Designing an antibody Fv against bacterial ribosomal protein bL21

How does an antibody cover greasy side chains without stranding the polar groups beside them? This site on bL21, a protein of the bacterial large ribosomal subunit, mixes valines, leucines and tyrosines with a glutamine and a lysine on its strands, while a neighboring loop presents an asparagine and a proline. All structures and binding effects described here are computer predictions, not measurements.

Target sequence: MYAVFANGGKQYKAQVGDTLFLEKIDQDVDSEVTFDQVLLVSDDNNKITVGNPTVAGATIKAKIEKQGKEKKVVTFKYKAKKHYHTKQGHRQPYTRVSIESINV

Starting Fv: VH: QVQLVQSGAEVKKPGASVKVSCKASGYTFTNHFMHWVRQAPGQGLEWMGYIYPFVDATKYAQNFQDRVTMTRDTSISTAYMELSRLRSDDTAVYYCARAGYPVLGGPAEYWGQGTTVTVSS VL: DIVMSQSPSSLSASVGDRVTITCKSSQSIYETKAGRNYLAWYQQKPGKSPKLLIYWGSTLYSGVPDRFSGSGSGTDFTLTISSLQPEDFATYYCQQDYDPYTFGQGTKLEIK

Modelled complex:
């Protein structure tokens, strides 16, 4: 059994017990979150239910395990009049969750 | 700009198989369902099934269930439809069509140019 | 499968005419949670791929002239062309995307 859900403009495949790295969610570690933008559910018999736009009544519960940041990304910039380079570093925040249940 | 480019016309004998390709560009291939629709000469549109490339999920229309296979290769943004045990009444133009916005089951927003498959003795 | 029935099968009209094409589904295609009818209309010219005109029963697709409109709900739907133009002579299909996809048989619109 799996589901596909939308969060932060991205799609994720979820099975119970999976660990997923999501766009940052402003909640404390050990909090439970519920995702209701479920796009597709495949049951244990591989029967597919497709959302239009979402699968009505379907939810995914997950537990926040970590609030973190990705490693730095180095970016090059060119200035308009020459090959002038500016280096910048930044880190993307993420939320790691574990999938607890898929409710249909 | 979204484009769907299909493989060329095919002539087949009864009992053979045909595999039509649909190469997608101008969008994130895995985010949208790809539908396959056919049209026999002088006839209306007939839905054959879909594939959701993100998770390789498929659904086929009842009357194609045992003869059609829909696959994809995400590395080249290409969907495939294979129809086996061809009969003369499988002579048609075969279209791929992308579902609308990333929430899936929307209307067929973009269509390929069509692939003519002729099945004759 | 949800059966989509169009009427008429063919129609002759003149430039400037108001044209109405109907489509009936074998069951309701209105989704109450979304507040939407999952009904689309397509135009197809000979030798060409279909083009989307209207979705969700009445929402005009981007770039489609506003002489096209859709109406109806549940099981009964109508495509209207308010003032027929020479480029509007084509075959028109309704289609439901409620569960999963089915097309009407088509309505051929010919010049009188």
């Amino acid at each position: 059994m799996y589901a596909v859900f939308a969060n932060g403009g991205k799609q994720y495949k979820a099975q119970v017990g999976d660990t997923l790295f999501l766009e940052k969610i402003d909640q404390d570690v050990d909090s439970e979150v519920t995702f209701d933008q479920v796009l597709l559910v495949s049951d244990d018999n591989n029967k597919i239910t497709v959302g239009n736009p979402t699968v009505a009544g379907a939810t995914i519960k997950a537990k926040i395990e970590k609030q973190g940041k990705e490693k730095k990304v180095v970016t090059f910039k060119y200035k308009a009049k020459k090959h002038y380079h500016t280096k910048q570093g930044h880190r993307q925040p993420y939320t790691r969750v574990s999938i607890e249940s898929i409710n249909v | 700009q979204v484009q769907l480019v299909q493989s060329g016309a095919e002539v087949k004998k009864p009992g053979a198989s045909v595999k039509v390709s649909c190469k997608a560009s101008g969008y994130t291939f895995t985010n949208h369902f790809m539908h396959w629709v056919r049209q026999a000469p002088g006839q209306g549109l007939e839905w054959m099934g879909y594939i959701y490339p993100f998770v390789d999920a498929t659904k086929y229309a009842q009357n194609f269930q045992d003869r059609v296979t829909m696959t994809r290769d995400t590395s080249i943004s290409t969907a495939y439809m294979e129809l086996s045990r061809l009969r003369s009444d499988d002579t048609a133009v075969y279209y791929c069509a992308r579902a609308g916005y990333p929430v899936l089951g929307g209307p067929a927003e973009y269509w390929g140019q069509g692939t003519t498959v002729t099945v004759s003795s | 499968d949800i059966v989509m029935s169009q009427s008429p099968s063919s129609l002759s009209a003149s430039v400037g005419d108001r044209v109405t094409i109907t489509c009936k589904s074998s069951q309701s295609i209105y989704e109450t949670k979304a507040g939407r009818n999952y009904l689309a209309w397509y135009q197809q010219k000979p030798g060409k791929s279909p083009k989307l005109l209207i979705y969700w029963g009445s929402t005009l697709y981007s770039g489609v002239p506003d002489r096209f409109s859709g109406s109806g709900s549940g099981t009964d739907f109508t495509l209207t062309i308010s003032s027929l133009q020479p480029e509007d002579f084509a075959t028109y299909y309704c289609q439901q995307d409620y569960d999963p996809y089915t097309f009407g048989q088509g309505t051929k619109l010919e010049i009188k």

Numbering runs sequentially along each chain, not by an antibody scheme, and binder residues are marked heavy or light.

In the starting model, CDR-H2 lies against the strands. Heavy Y52 contacts target V4 and L40 and hydrogen-bonds to target Q11, heavy F54 covers target V4, Q11, Y12 and K13, and heavy V55 meets target Y2, V4 and K13. Heavy F33 and Y50 rest on target V50, while heavy V103 and L104 touch target P53 and L39, respectively. Light Y38 and D97 engage target N52, and light K33 reaches target A56. This design is the first incumbent, the best so far, on which each mutant is built and against which it is judged.

Light Y98V, in CDR-L3, leaves predicted binding about the same. The tyrosine only grazes target N52, and the valine makes no lasting contact, so the ring probably contributes little. A backbone hydrogen bond appears between heavy N31 and target Q11 without evident benefit. The incumbent stays.

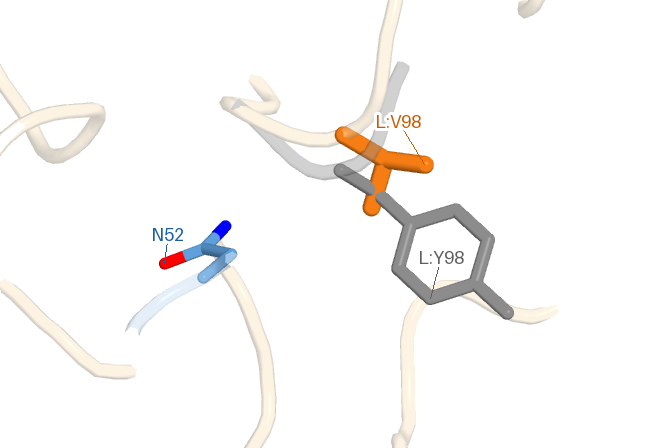
Light Y98V beside target N52, with the old side chain gray, the new one orange and the target blue. Only one of the repeated predictions is pictured each time, with dashes for its possible hydrogen bonds; the text counts only contacts that most of the models share.

Heavy F54T, in CDR-H2, is expected to be a far weaker binder. The phenylalanine spans target V4, Q11, Y12 and K13, whereas the threonine mutant cannot be placed reliably on the target. A short, partly polar side chain presumably cannot replace that broad flat face, and the substitution is dropped.

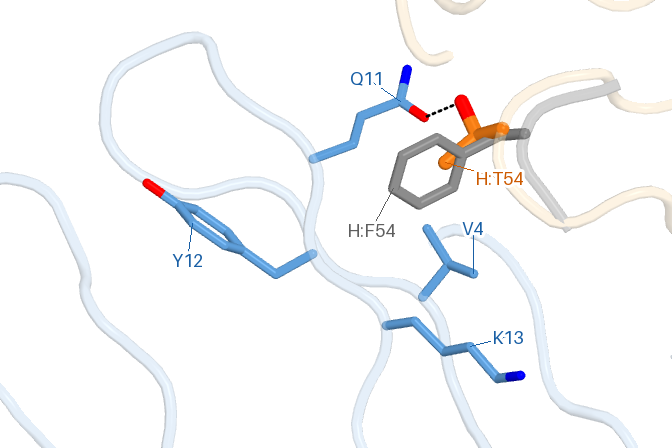
Heavy F54T with target V4, Q11, Y12 and K13.

Heavy Y52T, in the same loop, brings a large predicted loss. Tyrosine does two jobs here, burying target V4 and L40 and hydrogen-bonding to target Q11. Threonine also carries a hydroxyl but probably lacks the reach, although the modelled complex is too uncertain to show its contacts. Tyrosine is retained.

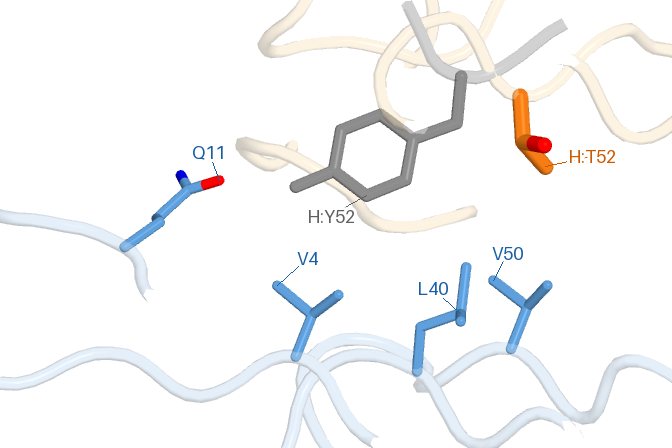
Heavy Y52T with target V4, Q11, L40 and V50.

Heavy Y52L is strongly disfavored by the calculation and is set aside, again with no trustworthy bound arrangement. Leucine is nonpolar like target V4 and L40, but its side chain cannot hydrogen-bond to target Q11. Together, the two replacements suggest that neither a hydroxyl nor greasiness suffices, and that tyrosine's combination of length, flatness and polarity matters.

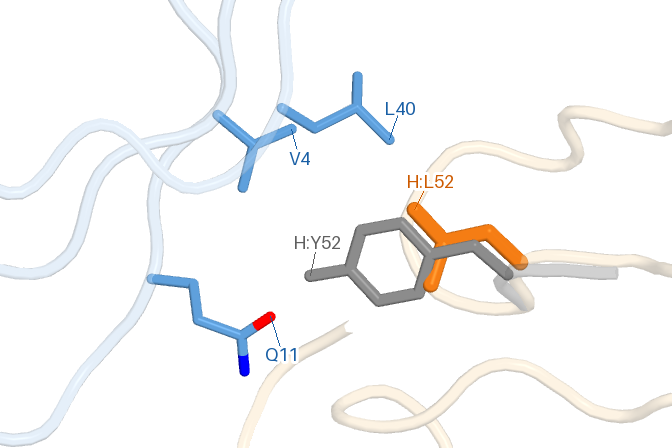
Heavy Y52L with target V4, Q11 and L40.

Heavy F54K gives a much poorer predicted binder, so the incumbent stands. No dependable placement emerges for the lysine. It trades a rigid ring for a flexible chain and would bring a positive charge near target K13, either of which could be costly.

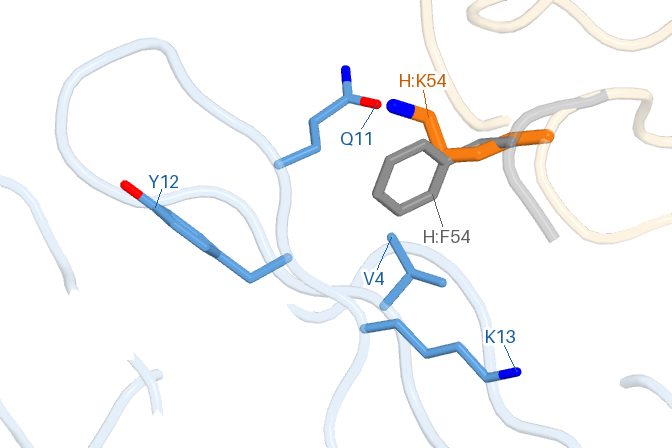
Heavy F54K with target V4, Q11, Y12 and K13.

The next mutant combines heavy N31S and F33Y in CDR-H1 with heavy F54I, for a large predicted loss. In the incumbent, heavy N31 brushes target Q11, heavy F33 rests on target V50, and heavy F54 covers its strand patch. The mutant's contacts cannot be read with confidence. Removing the heavy F54 ring is a reasonable suspect given the earlier results, but simultaneous substitutions cannot assign blame. None is kept.

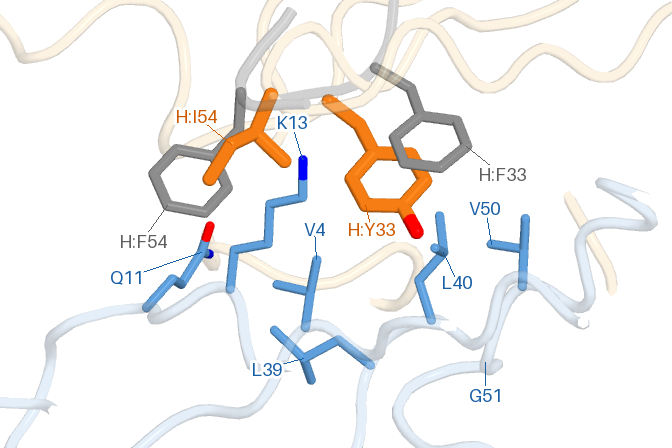
Heavy F54I and F33Y with target V4, Q11, K13, L39, L40, V50 and G51.

Light D97T, in CDR-L3, is expected to be a stronger binder. The aspartate hydrogen-bonds to target N52 through its backbone, and the threonine also hydrogen-bonds to that residue. A neutral hydroxyl is generally cheaper to remove from water than a carboxylate, which may suit a spot beside an uncharged amide. The backbone bond between heavy N31 and target Q11 appears too, but it accompanies light Y98V without a gain and so is a weak explanation. This mutant becomes the incumbent.

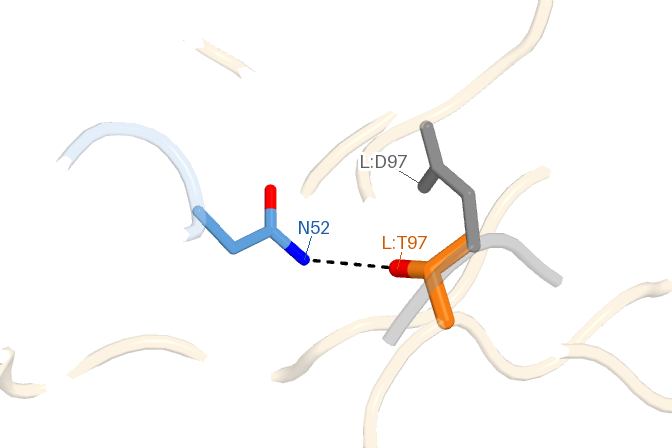
Light D97T with target N52.

With light R36Y, in CDR-L1, the prediction is essentially unchanged. The arginine merely skims target N52 and P53, and the tyrosine finds no steady partner, as one might expect at the rim of an interface. Heavy N31 stops packing against target Q11 at no apparent cost. The substitution is not carried forward.

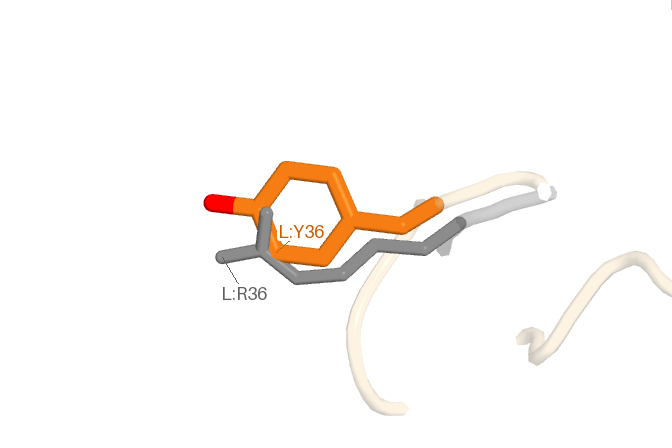
Light R36Y, with the old binder laid onto the new pose and no target residue close enough to draw.

Heavy F54N is heavily disfavored by the calculation and is discarded. An amide could in principle pair with target Q11, but no credible complex results. The likelier need is for the wide nonpolar surface that phenylalanine lays across target V4 and its neighbors.

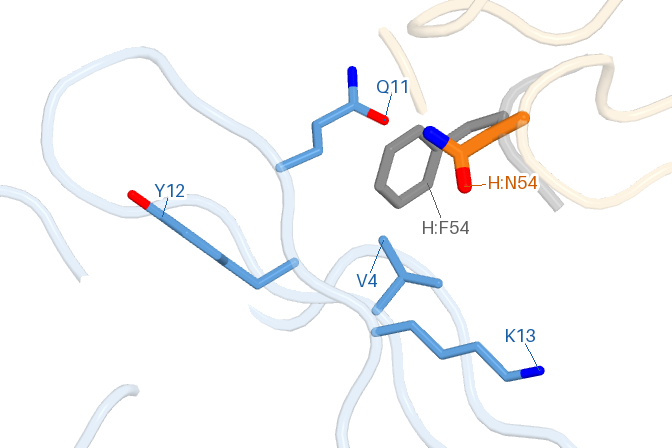
Heavy F54N laid onto the earlier design's pose, with target V4, Q11, Y12 and K13.

Heavy V55M, together with light K33V and Y38Q in CDR-L1, is expected to be a far weaker binder. These substitutions disturb both chains: heavy V55 sits against target Y2, V4 and K13, light K33 against target A56, and light Y38 against target N52, with a hydrogen bond to its backbone. The new model is too uncertain to show which contacts survive, and the effects cannot be separated. The incumbent remains.

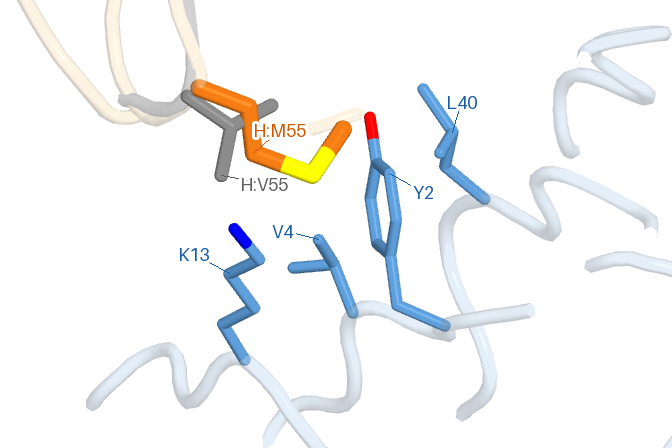
Heavy V55M laid onto the earlier design's pose, with target Y2, V4, K13 and L40.

Heavy V55L, in CDR-H2, produces a predicted loss. Leucine still touches target Y2 and V4 but gives up valine's contact with target K13. Both side chains are hydrophobic, so shape is the probable difference: valine branches close to the backbone, whereas leucine carries its bulk farther out. Valine stays.

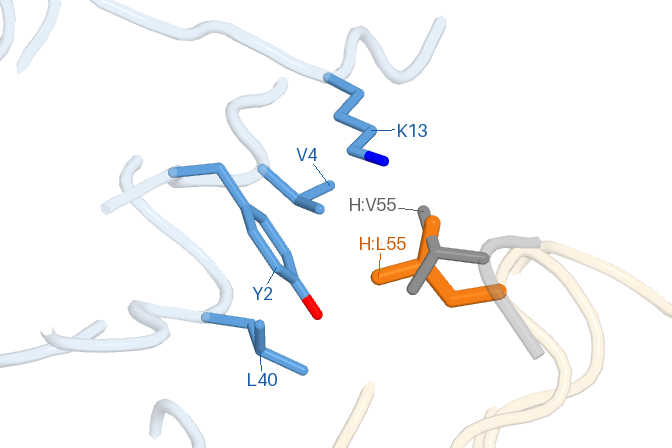
Heavy V55L with target Y2, V4, K13 and L40.

Heavy F33Y, now on its own, is a poorer predicted binder and is not adopted. The incumbent's ring lies on target L40 and V50, and tyrosine keeps both contacts. Its added hydroxyl may be unwelcome beside these nonpolar residues, or it may nudge CDR-H1, since heavy N31 loses both its packing and its backbone hydrogen bond with target Q11.

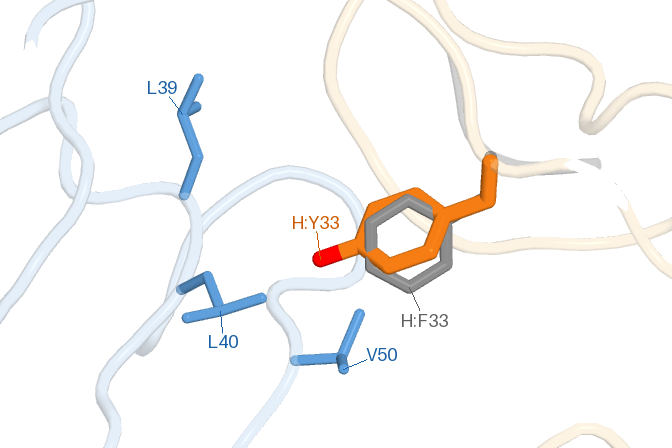
Heavy F33Y with target L39, L40 and V50.

Heavy F54W leads to a large predicted loss, with no reliable bound structure. Tryptophan offers a broad aromatic face, so that property alone is not enough for the patch around target V4 and Y12. Since smaller, charged and larger replacements all fare badly, the patch seems to need phenylalanine's particular size and shape. The incumbent keeps it.

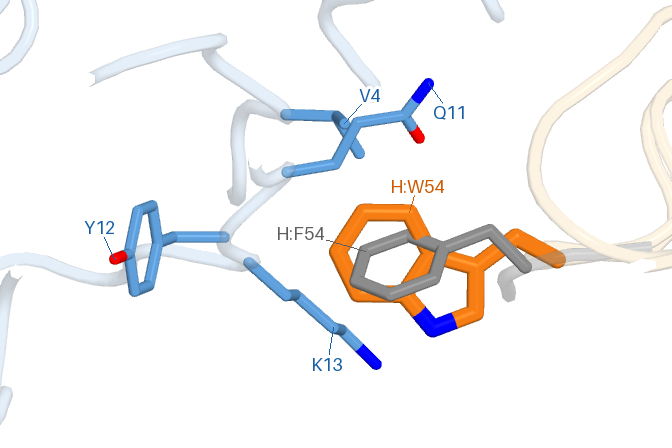
Heavy F54W with target V4, Q11, Y12 and K13.

Light I29V and Y38F in CDR-L1, combined with light P100S in CDR-L3, are favored by the calculation. Light F38 still lies against target N52 but lacks the hydroxyl that bonds to its backbone, so that bond is dispensable in this combination. Light positions 29 and 100 have no persistent target contact before or after, though they could influence loop shape. The contacts do not explain the gain, and no single substitution can claim it. All three pass into the new incumbent.

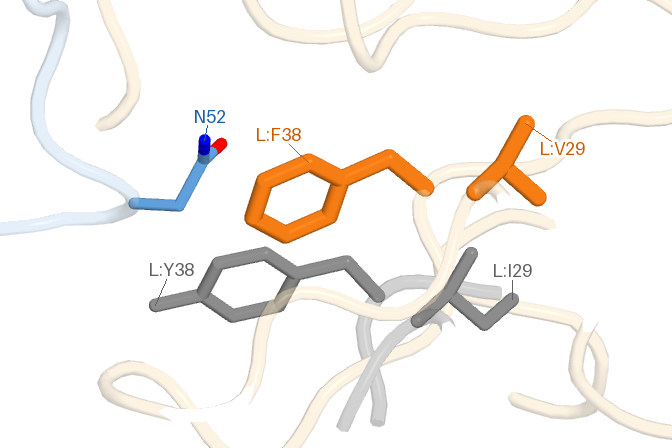
Light Y38F and I29V with target N52.

Heavy P102G, in CDR-H3, yields a better predicted binder and is carried forward. Proline presses against target P53, whereas glycine hardly reaches it, so direct contact does not account for the result. Glycine permits backbone angles that proline forbids, which may let the loop seat its other residues more comfortably.

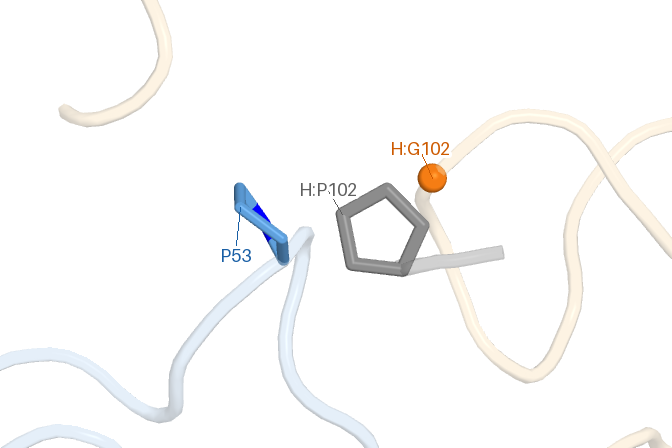
Heavy P102G with target P53.

Heavy F33I, with heavy Y101F and P107M in CDR-H3, is expected to be a much weaker binder. Isoleucine keeps the contact with target V50 but loses target L40, and neither CDR-H3 position steadily touches the target before or after. Elsewhere, heavy F54 loses target K13, while heavy N31 gains a hydrogen bond to target Q11, heavy Y50 meets target V50 and light W56 meets target P53. These new contacts may reflect a shifted, less suitable fit, but the responsible substitution is not isolated. None is retained.

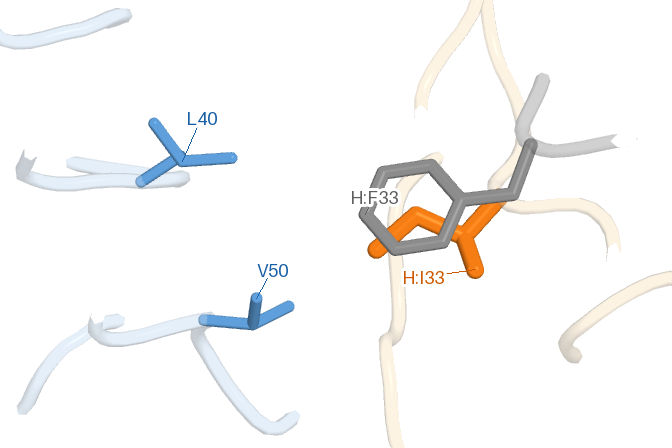
Heavy F33I with target L40 and V50.

The best design overall carries heavy P102G with light I29V, Y38F, D97T and P100S. It is a far better predicted binder than the starting Fv, although confidence in its modelled interface is only moderate.

Final Fv: VH: QVQLVQSGAEVKKPGASVKVSCKASGYTFTNHFMHWVRQAPGQGLEWMGYIYPFVDATKYAQNFQDRVTMTRDTSISTAYMELSRLRSDDTAVYYCARAGYGVLGGPAEYWGQGTTVTVSS VL: DIVMSQSPSSLSASVGDRVTITCKSSQSVYETKAGRNFLAWYQQKPGKSPKLLIYWGSTLYSGVPDRFSGSGSGTDFTLTISSLQPEDFATYYCQQTYDSYTFGQGTKLEIK

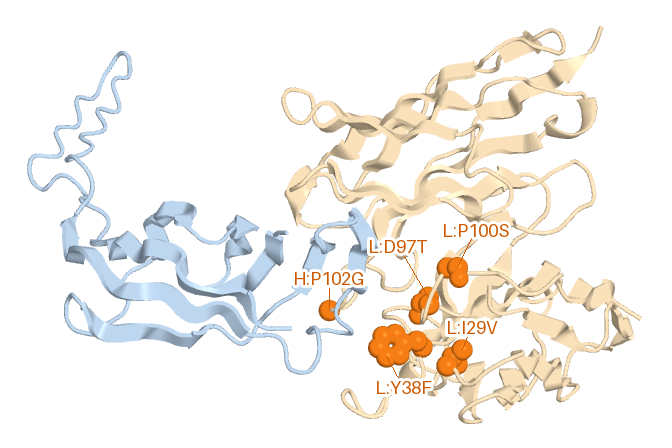
The whole final complex, with the target pale blue, the binder pale orange and the side chains that differ from the start as orange spheres.

The predictions favor a binder that covers the target's strands with closely fitted side chains. That means phenylalanine at heavy 54 over target V4, Q11, Y12 and K13, and tyrosine at heavy 52 to cover target V4 and L40 while bonding to target Q11. It also means a compact valine at heavy 55 and phenylalanine at heavy 33, the latter against target L40 and V50. Heavy V103 and L104 extend the nonpolar cover to target P53, L39 and L40, though no mutant tests them.

Around the target's N52 and P53 loop, the calculation allows more change. It favors neutral threonine over aspartate at light 97, even though that contact is not a steady feature of the final model, and glycine over proline at heavy 102. It also accepts phenylalanine at light 38 alongside its companion substitutions. The changes to avoid are replacing the CDR-H2 rings, even with a larger ring at heavy 54, lengthening heavy 55, and adding a hydroxyl at heavy 33.